Designing a nanobody against an anti-anti-sigma factor

The target is an anti-anti-sigma factor from Ilumatobacter, possibly a single domain of it.

Target sequence: MSPLGRIRERGDGTTVVDLDGDADLGALPTLHQLLTRAVDRATNVVLVDLDGLTVLDDAALGLVIGAAAAARRRGVELRLVCTEPRRRERLADTRLDQIVPVDDRTTH

Starting nanobody, numbered sequentially along the chain: QVQLVESGGGLVQPGGRLRLSCAASGFTSSTAVYQWYRQSPGTERELVAAIIVFLDKTDYGDSVKGRFTISRDNAKTTVYLEMNSLKPEDTATYYCSAFVEFGFYWGRGTQVTVSS

This is the structural model for those sequences.
Amino acid sequence: MSPLGRIRERGDGTTVVDLDGDADLGALPTLHQLLTRAVDRATNVVLVDLDGLTVLDDAALGLVIGAAAAARRRGVELRLVCTEPRRRERLADTRLDQIVPVDDRTTH
Amino acid sequence: QVQLVESGGGLVQPGGRLRLSCAASGFTSSTAVYQWYRQSPGTERELVAAIIVFLDKTDYGDSVKGRFTISRDNAKTTVYLEMNSLKPEDTATYYCSAFVEFGFYWGRGTQVTVSS
Repeated sequence: MSPLGRIRERGDGTTVVDLDGDADLGALPTLHQLLTRAVDRATNVVLVDLDGLTVLDDAALGLVIGAAAAARRRGVELRLVCTEPRRRERLADTRLDQIVPVDDRTTH
Repeated sequence: QVQLVESGGGLVQPGGRLRLSCAASGFTSSTAVYQWYRQSPGTERELVAAIIVFLDKTDYGDSVKGRFTISRDNAKTTVYLEMNSLKPEDTATYYCSAFVEFGFYWGRGTQVTVSS
């Protein structure tokens, strides 16, 4: 398991990235590797679950946005899971939610 | 083909300044994250600065905050690192890198030496 999180498969074939801890400037290579592996394994959908993160820096957020765009080119929809209201407001303020679908809960 | 080519390194005295350039080609992306890393012999590579294109934001490592500035030109093909108040501890090979889609790309590096 990576220090930043793990990849799992859901029973419906959805690939889930459970992020944990601090997604900051120092974590960018690890985050990139996780997202790349998840999209590479996915058939249709990747869910990136932000709820386990204590810190989500702008650089990490930018990397997630880039991964979503790249996934789309490969026919994979990358979606975010974010239930924390302050973080959801931040995503809306950046207009990220107009580019990357943001779910407010996961289904397990 | 993605290419990143650094320039602007050299020998400078403590307290001096340098401007590094990174010429980027072979891609365009409004979602790129450009970075500068550095590495001294016997140490691990240290992230120095990042510019997040989509957010129009920059970020810096603690050791360089307030002294270094990352930026990019209006044509969006060159990324700069303006280094001020240079210290001997800043001596390293400086690498330009970019996250573009699923590629993580590196330049060959440019040497910066801060010595009296």

All structures and effects on binding described here come from computer prediction, not laboratory measurement.

Problem: Does I52L+F99H+F102M improve predicted affinity over the working design, initially the starting nanobody?

Solution: No, predicted affinity is poorer. Originally, binder Ile52 in CDR2 touches target Asp58 and Ala59. In CDR3, Phe99 meets target Leu28, His32 and Leu63, while Phe102 spreads over helical residues including Thr36, Val39, Ala67 and Ala70. The variant cannot be placed reliably, and no single replacement can be blamed.

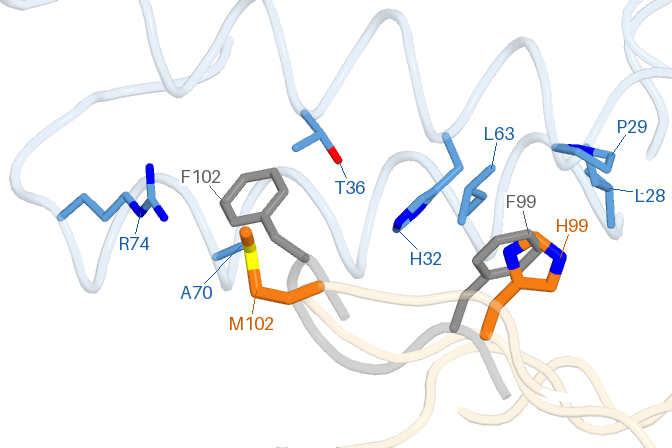
F102M and F99H near target Leu28, His32, Thr36 and Ala70, with old side chains gray, new ones orange and target residues blue. Each close-up shows one of several predicted models, with close polar atoms joined by dashes; only those that persist from model to model count as bonds in the text.

Problem: Imagine a variant differing only by T31K+V33K+F102L. How would its modelled affinity compare?

Solution: It is lower, with no dependable binding geometry. The binder's CDR1 residues Thr31 and Val33 normally touch target Ile65 and Gly62. Charged lysines may suit this nonpolar surface poorly, though removing the ring at binder position 102 could also contribute.

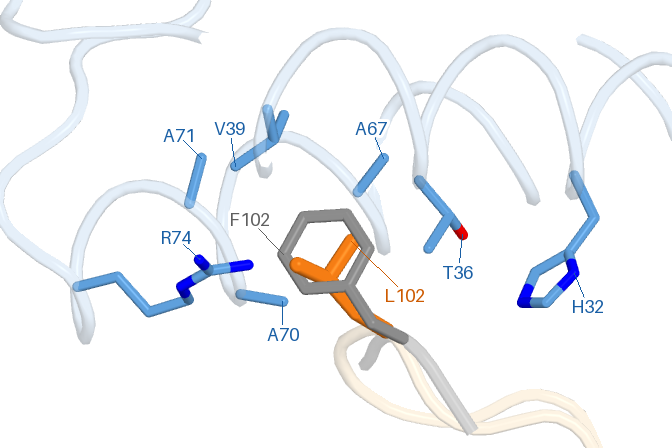
F102L, overlaid on the earlier design's pose, near target His32, Thr36, Val39 and Ala70.

Problem: What is the predicted effect of V33N on binding?

Solution: Negative. Binder Val33 rests against target Gly62, where the lack of a side chain exposes the helix. The asparagine variant has no trustworthy placement. Plausibly, its amide gives up water there without finding a hydrogen-bond partner.

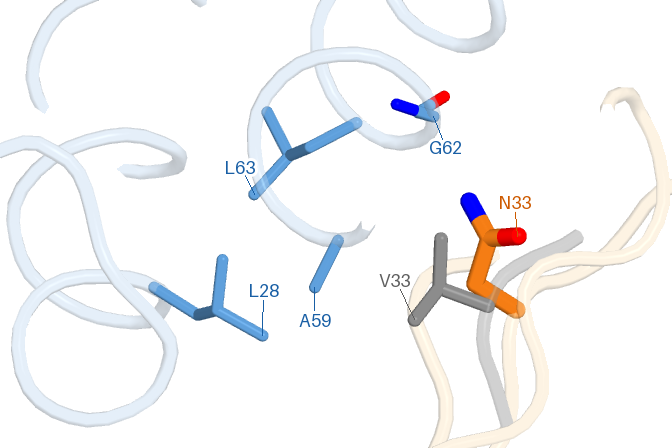
V33N near target Leu28, Ala59, Gly62 and Leu63.

Problem: Does A50P+F54Y+F102Y make the binder less effective in the model?

Solution: Yes, predicted binding weakens and the pose becomes uncertain. In the binder's CDR2, Ala50 only grazes target Leu25, and Phe54 lies against target Ile65 and Ile99. Proline constrains the backbone and each tyrosine adds a hydroxyl, but their effects cannot be separated.

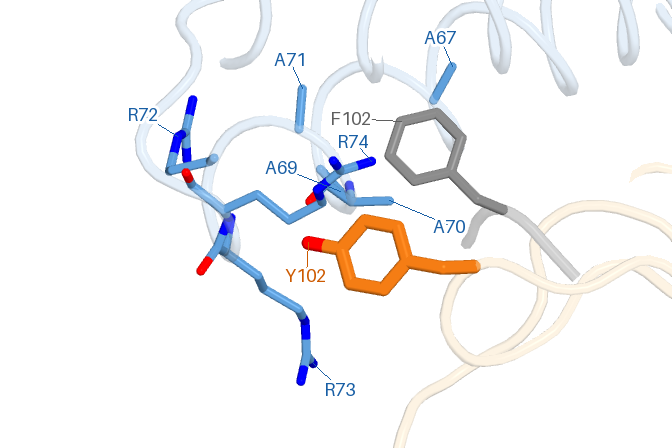
F102Y, overlaid on the earlier design's pose, near target Ala67, Ala70, Ala71 and Arg74.

Problem: Is any binding benefit expected from F102M alone?

Solution: Yes, a predicted benefit, and the working design takes it on. Binder Met102 keeps the backbone hydrogen bond to target His32 and the contacts with Thr36, Ala67 and Ala70. It gives up target Val39, Ala71 and Arg74 but reaches Leu35. A flexible nonpolar chain may fit between these helices better than a rigid ring. The first variant's loss therefore probably involves I52L, F99H or both.

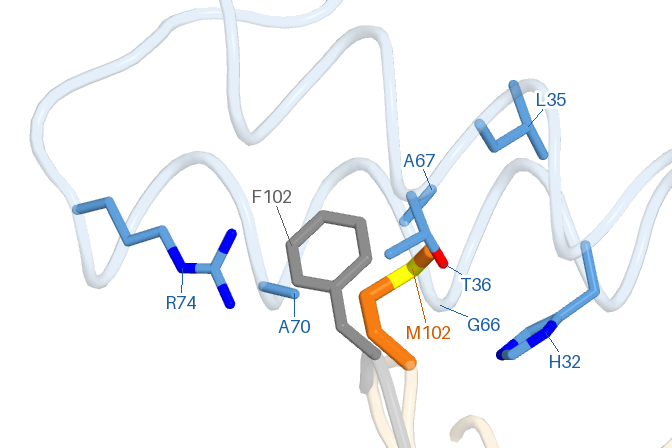
F102M near target His32, Leu35, Thr36, Ala67 and Ala70.

Problem: Does F54H give better predicted affinity than the working design has?

Solution: No, it is poorer, and the model finds no convincing arrangement. Binder Phe54 covers the hydrophobic target residues Ile65 and Ile99. Histidine's smaller, more polar ring probably covers them less well.

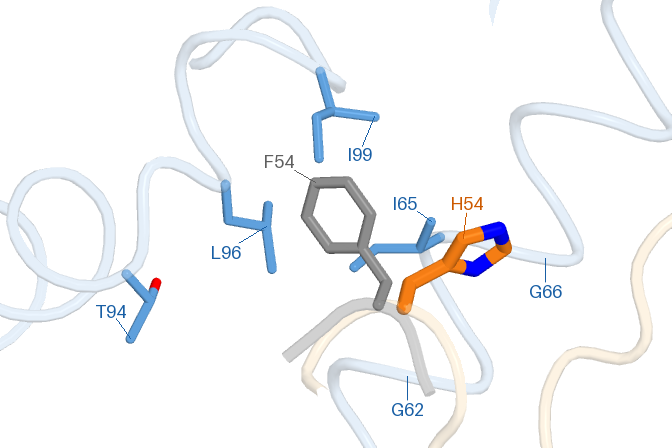
F54H near target Ile65, Thr94, Leu96 and Ile99.

Problem: Suppose the working design receives V33P+I52S. How would its computed affinity compare?

Solution: It is much lower, with no reliable pose. Binder Val33 and Ile52 together cover target Asp58, Ala59, Gly62 and Leu63. Proline removes a backbone hydrogen-bond donor and serine removes bulk, so either could undermine this patch.

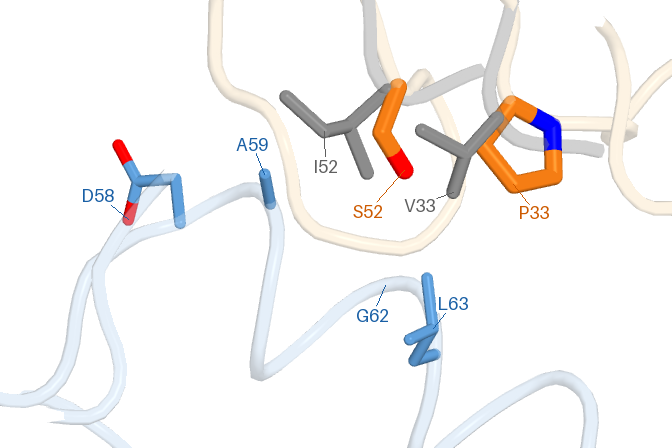
V33P and I52S, overlaid on the earlier design's pose, near target Asp58, Ala59, Gly62 and Leu63.

Problem: What is the modelled effect of V33I+F99Y on binding?

Solution: Positive, and both replacements enter the working design. Binder Ile33 still touches target Gly62 and Leu63, and Tyr99 still meets Leu28, His32 and Leu63. Elsewhere, binder Glu101 gains contact with target Ala69 and Ala70, while Leu55 leaves target Ile65 and Lys57 loses its salt bridge to target Asp58. These conservative changes may refine the fit, but the contacts do not show which helps.

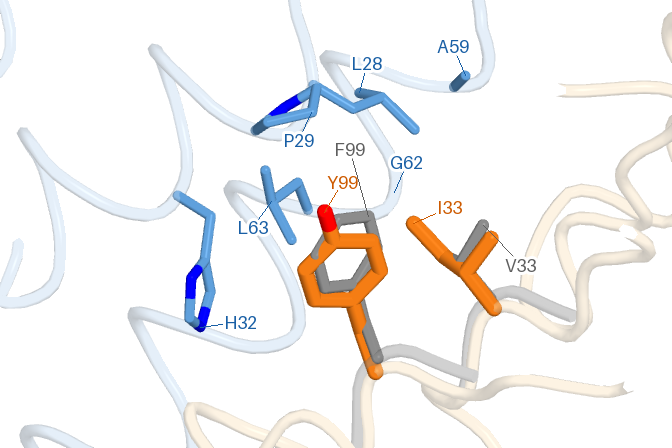
F99Y and V33I near target Leu28, His32, Gly62 and Leu63.

Problem: Does L55T+E101P leave the binder less effective in the prediction?

Solution: Yes, far less, and its placement is unresolved. In the working design, CDR2 residue Leu55 touches target Asp58 and Thr94, and CDR3 residue Glu101 forms a salt bridge with target Arg73. Threonine shortens the first side chain and proline removes the second's charge, so either could matter.

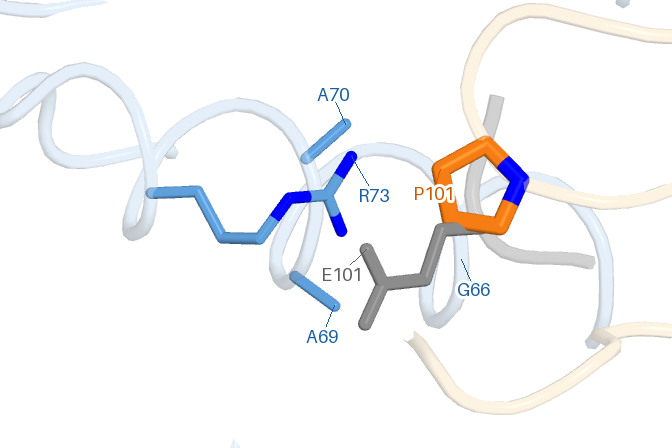
E101P near target Gly66, Ala69, Ala70 and Arg73.

Problem: Does F54L+L55I+Y99W bring any predicted binding benefit?

Solution: None; it is a large predicted liability, without a credible pose. Binder Phe54 and Leu55 normally cover a region including target Ile65, Thr94, Arg95 and Ile99, while binder Tyr99 lies beside target His32. All three replacements remain hydrophobic, suggesting that shape matters at one or more of these sites.

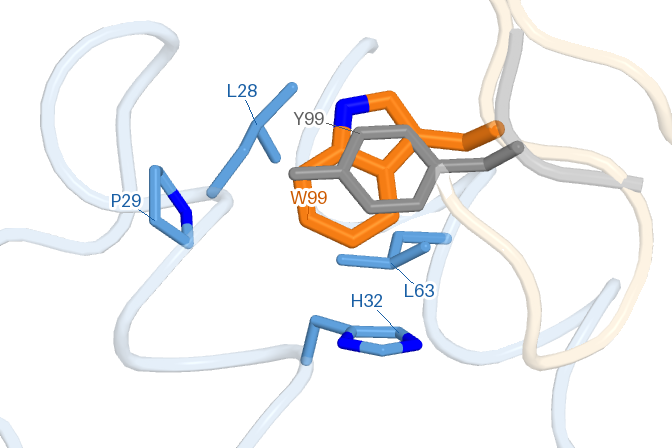
Y99W near target Leu28, Pro29, His32 and Leu63.

Problem: Does E101P by itself improve predicted affinity?

Solution: No, it is far poorer, and the variant cannot be positioned with confidence. Binder Glu101 touches target Ala69 and Ala70 and pairs with Arg73. Proline cannot form that salt bridge and may also distort CDR3. This replacement could account for the loss with L55T+E101P, leaving L55T's own effect unknown.

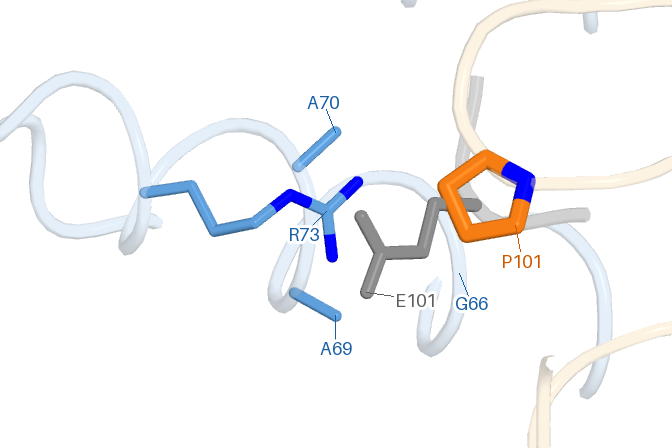
E101P beside target Ala69, Ala70 and Arg73.

Problem: Imagine changing only E101D. How would the expected affinity compare?

Solution: It is higher, and the replacement is kept. Binder Asp101 preserves the salt bridge to target Arg73 while shedding the contacts with Ala69 and Ala70. Binder Thr31 now reaches target Gly66, and Leu55 regains target Ile65. The shorter acid may let the binder settle more snugly while keeping its charge partner.

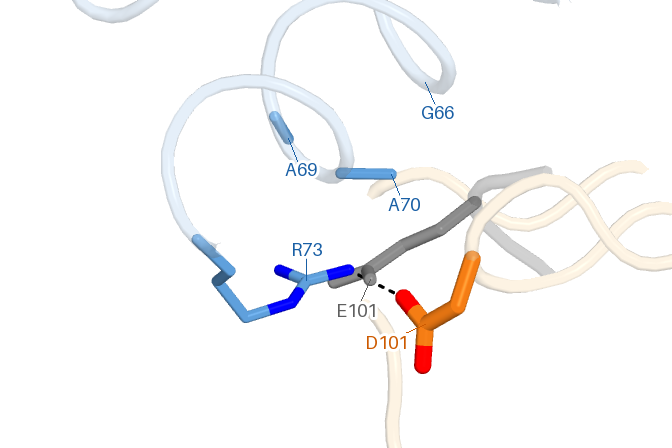
E101D near target Gly66, Ala69, Ala70 and Arg73.

Problem: What effect is K57H predicted to have on binding?

Solution: Strongly negative, with no dependable pose. The binder's CDR2 residue Lys57 lies against target Asp58. Although they no longer form a salt bridge, lysine's flexibility and positive charge may suit this acidic spot better than a mostly neutral histidine ring.

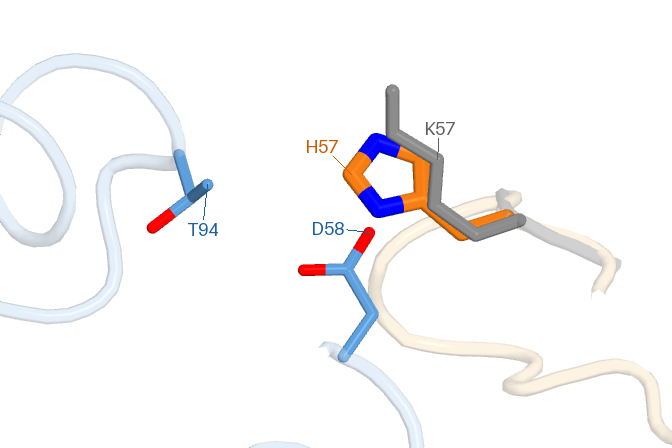
K57H near target Asp58 and Thr94.

Problem: Does I33E+L55N+Y99M make the modelled binder less effective?

Solution: Yes, by a wide margin, and its orientation is uncertain. Binder Ile33 and Leu55 cover largely nonpolar target surface, including Gly62, Leu63, Leu61 and Ile65. A charge and an amide could be costly to bury there, though losing the binder's Tyr99 ring beside target His32 could matter too.

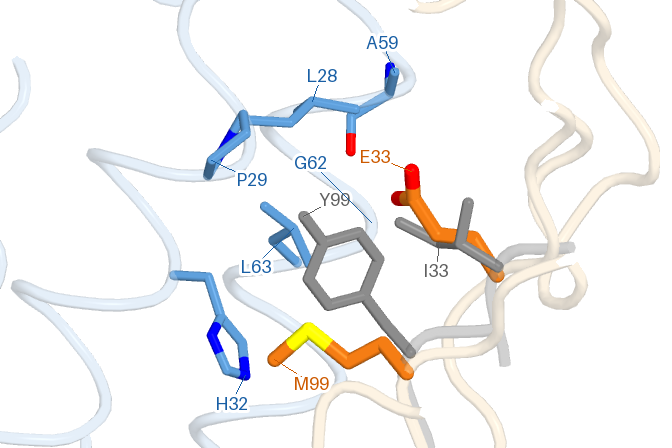
Y99M and I33E near target Leu28, His32, Gly62 and Leu63.

Problem: Is there any computed binding benefit from T31I?

Solution: None; it is a predicted liability. Binder Thr31 touches target Gly66, whereas Ile31 makes no lasting contact. Binder Ile33 also leaves target Gly62 and Leu55 leaves target Ile65, although Lys57 recovers its salt bridge to target Asp58. The more hydrophobic side chain may shift the binder's seating without offering anything in return.

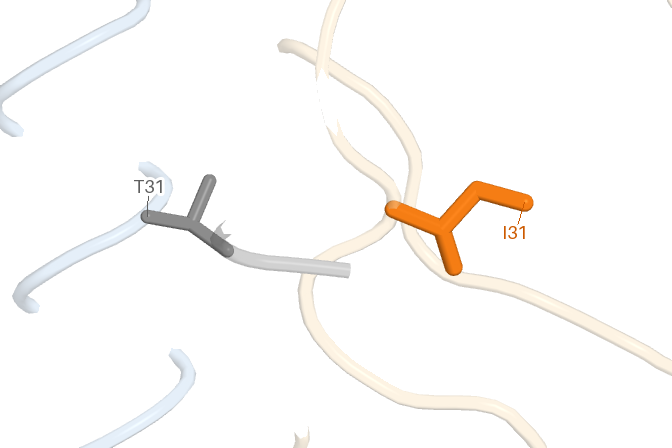
T31I, with the old binder overlaid on the new pose and no target residue close enough to draw.

Problem: Does I33V+I52T+G103A give better predicted affinity than the working design?

Solution: Yes, and all three are carried forward. Binder Thr52 trades isoleucine's contacts with target Asp58 and Ala59 for a hydrogen bond to the Asp58 backbone and contact with Gly62. Binder Asp59 also bonds to that backbone, despite approaching the acidic side chain. Restored Val33 keeps target Gly62 but not Leu63. In CDR3, Gly103 only brushes target His32, and Ala103 makes no persistent contact. Binder Thr31 loses target Gly66, and Tyr99 loses target Leu28. The new hydrogen bonds may explain the gain, but no replacement is isolated.

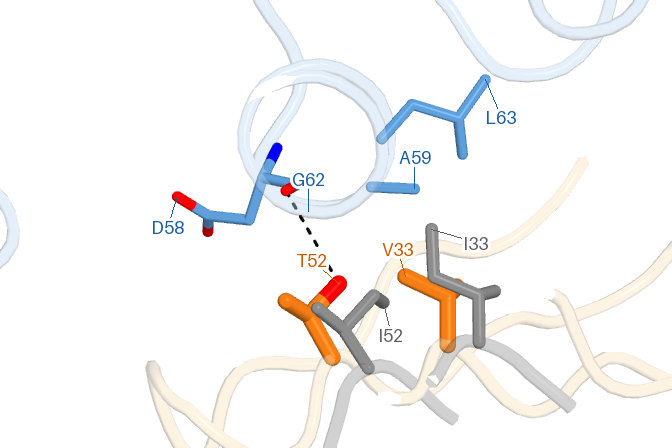
I33V and I52T near target Asp58, Ala59, Gly62 and Leu63.

Problem: Consider a variant differing only by T31N+D59N. How would its modelled affinity compare?

Solution: It is much lower. Binder Asn31 touches target Ile65 just as threonine does. In CDR2, Asn59 keeps the contacts with target Leu25 and Asp57 and the hydrogen bond to the Ala59 backbone, but loses its contact and backbone bond with Asp58. That loss may outweigh the relief of removing a negative charge near two target aspartates.

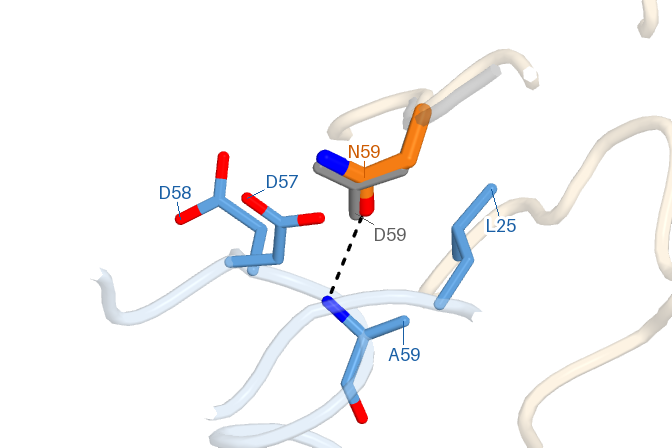
D59N near target Leu25, Asp57, Asp58 and Ala59.

Problem: What is the predicted effect of T31N+F54Y?

Solution: Neutral, so the working design stands. Binder Asn31 still meets target Ile65. Tyr54 keeps phenylalanine's contacts with target Ile65, Arg95 and Ile99 and adds a hydrogen bond to the Arg95 backbone, with no net gain. T31N seems tolerated here, pointing to D59N as the likelier cause of the preceding loss.

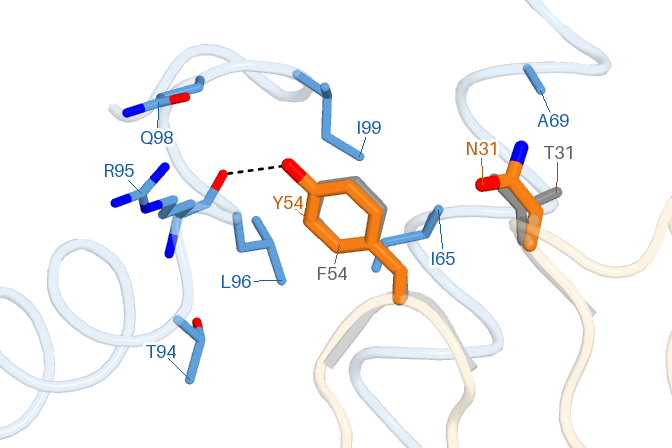
F54Y and T31N near target Ile65, Arg95 and Ile99.

Problem: Does V53P render the binder less effective in the prediction?

Solution: Yes, far less. Neither valine nor proline at this CDR2 position stays in contact with the target. However, binder Thr52 loses its hydrogen bond to target Asp58 and merely touches it, Phe54 leaves target Arg95, and Thr31 leaves target Ile65. A new hydrogen bond from binder Tyr99 to target His32 does not compensate. Proline probably bends the loop that positions its neighbours.

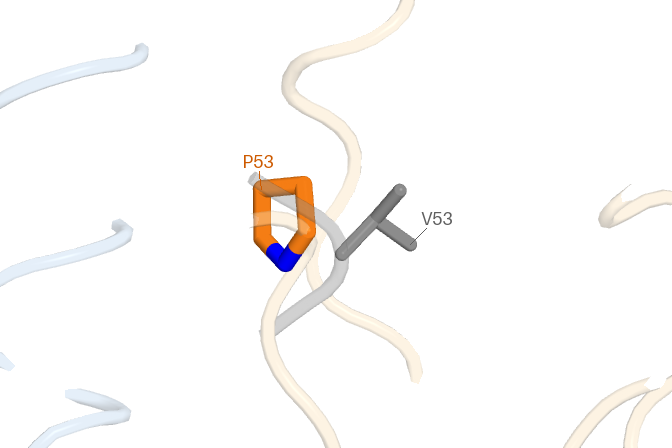
V53P, with no target residue close enough to draw.

The best design overall comes from the I33V+I52T+G103A variant and differs from the start by I52T+F99Y+E101D+F102M+G103A. It has a confidently modelled interface and is predicted to bind far better than the starting nanobody.

Final sequence: QVQLVESGGGLVQPGGRLRLSCAASGFTSSTAVYQWYRQSPGTERELVAAITVFLDKTDYGDSVKGRFTISRDNAKTTVYLEMNSLKPEDTATYYCSAYVDMAFYWGRGTQVTVSS

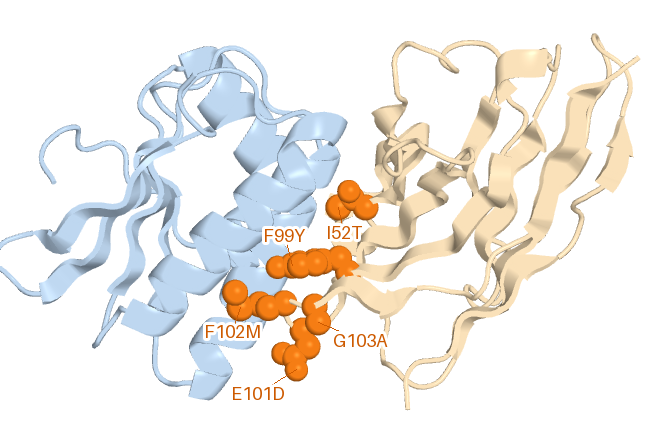
The final complex, with the target pale blue, the binder pale orange and side chains that differ from the start as orange spheres.

The predictions favor nonpolar coverage of this target's helices, with polar anchors at specific sites. In the binder's CDR3, that means flexible Met102 against target Leu35, Thr36, Val39, Ala67 and Ala70, aromatic Tyr99 and Phe104 beside target His32, and a short acid at 101 paired with target Arg73. In CDR1, they favor valine or isoleucine at 33 over target Gly62, and threonine, or apparently asparagine, at 31.

In CDR2, they favor phenylalanine or tyrosine at 54 and retain Leu55 around target Ile65. Binder Thr52 and Asp59 hydrogen-bond to the backbone of target Asp58, with Lys57 alongside, while framework Leu47 covers target Leu25.

The predictions argue against proline at binder positions 53 and 101, histidine at 54 and 57, isoleucine at 31 and polar side chains at 33. They also suggest keeping binder Asp59, even though it sits close to like charges.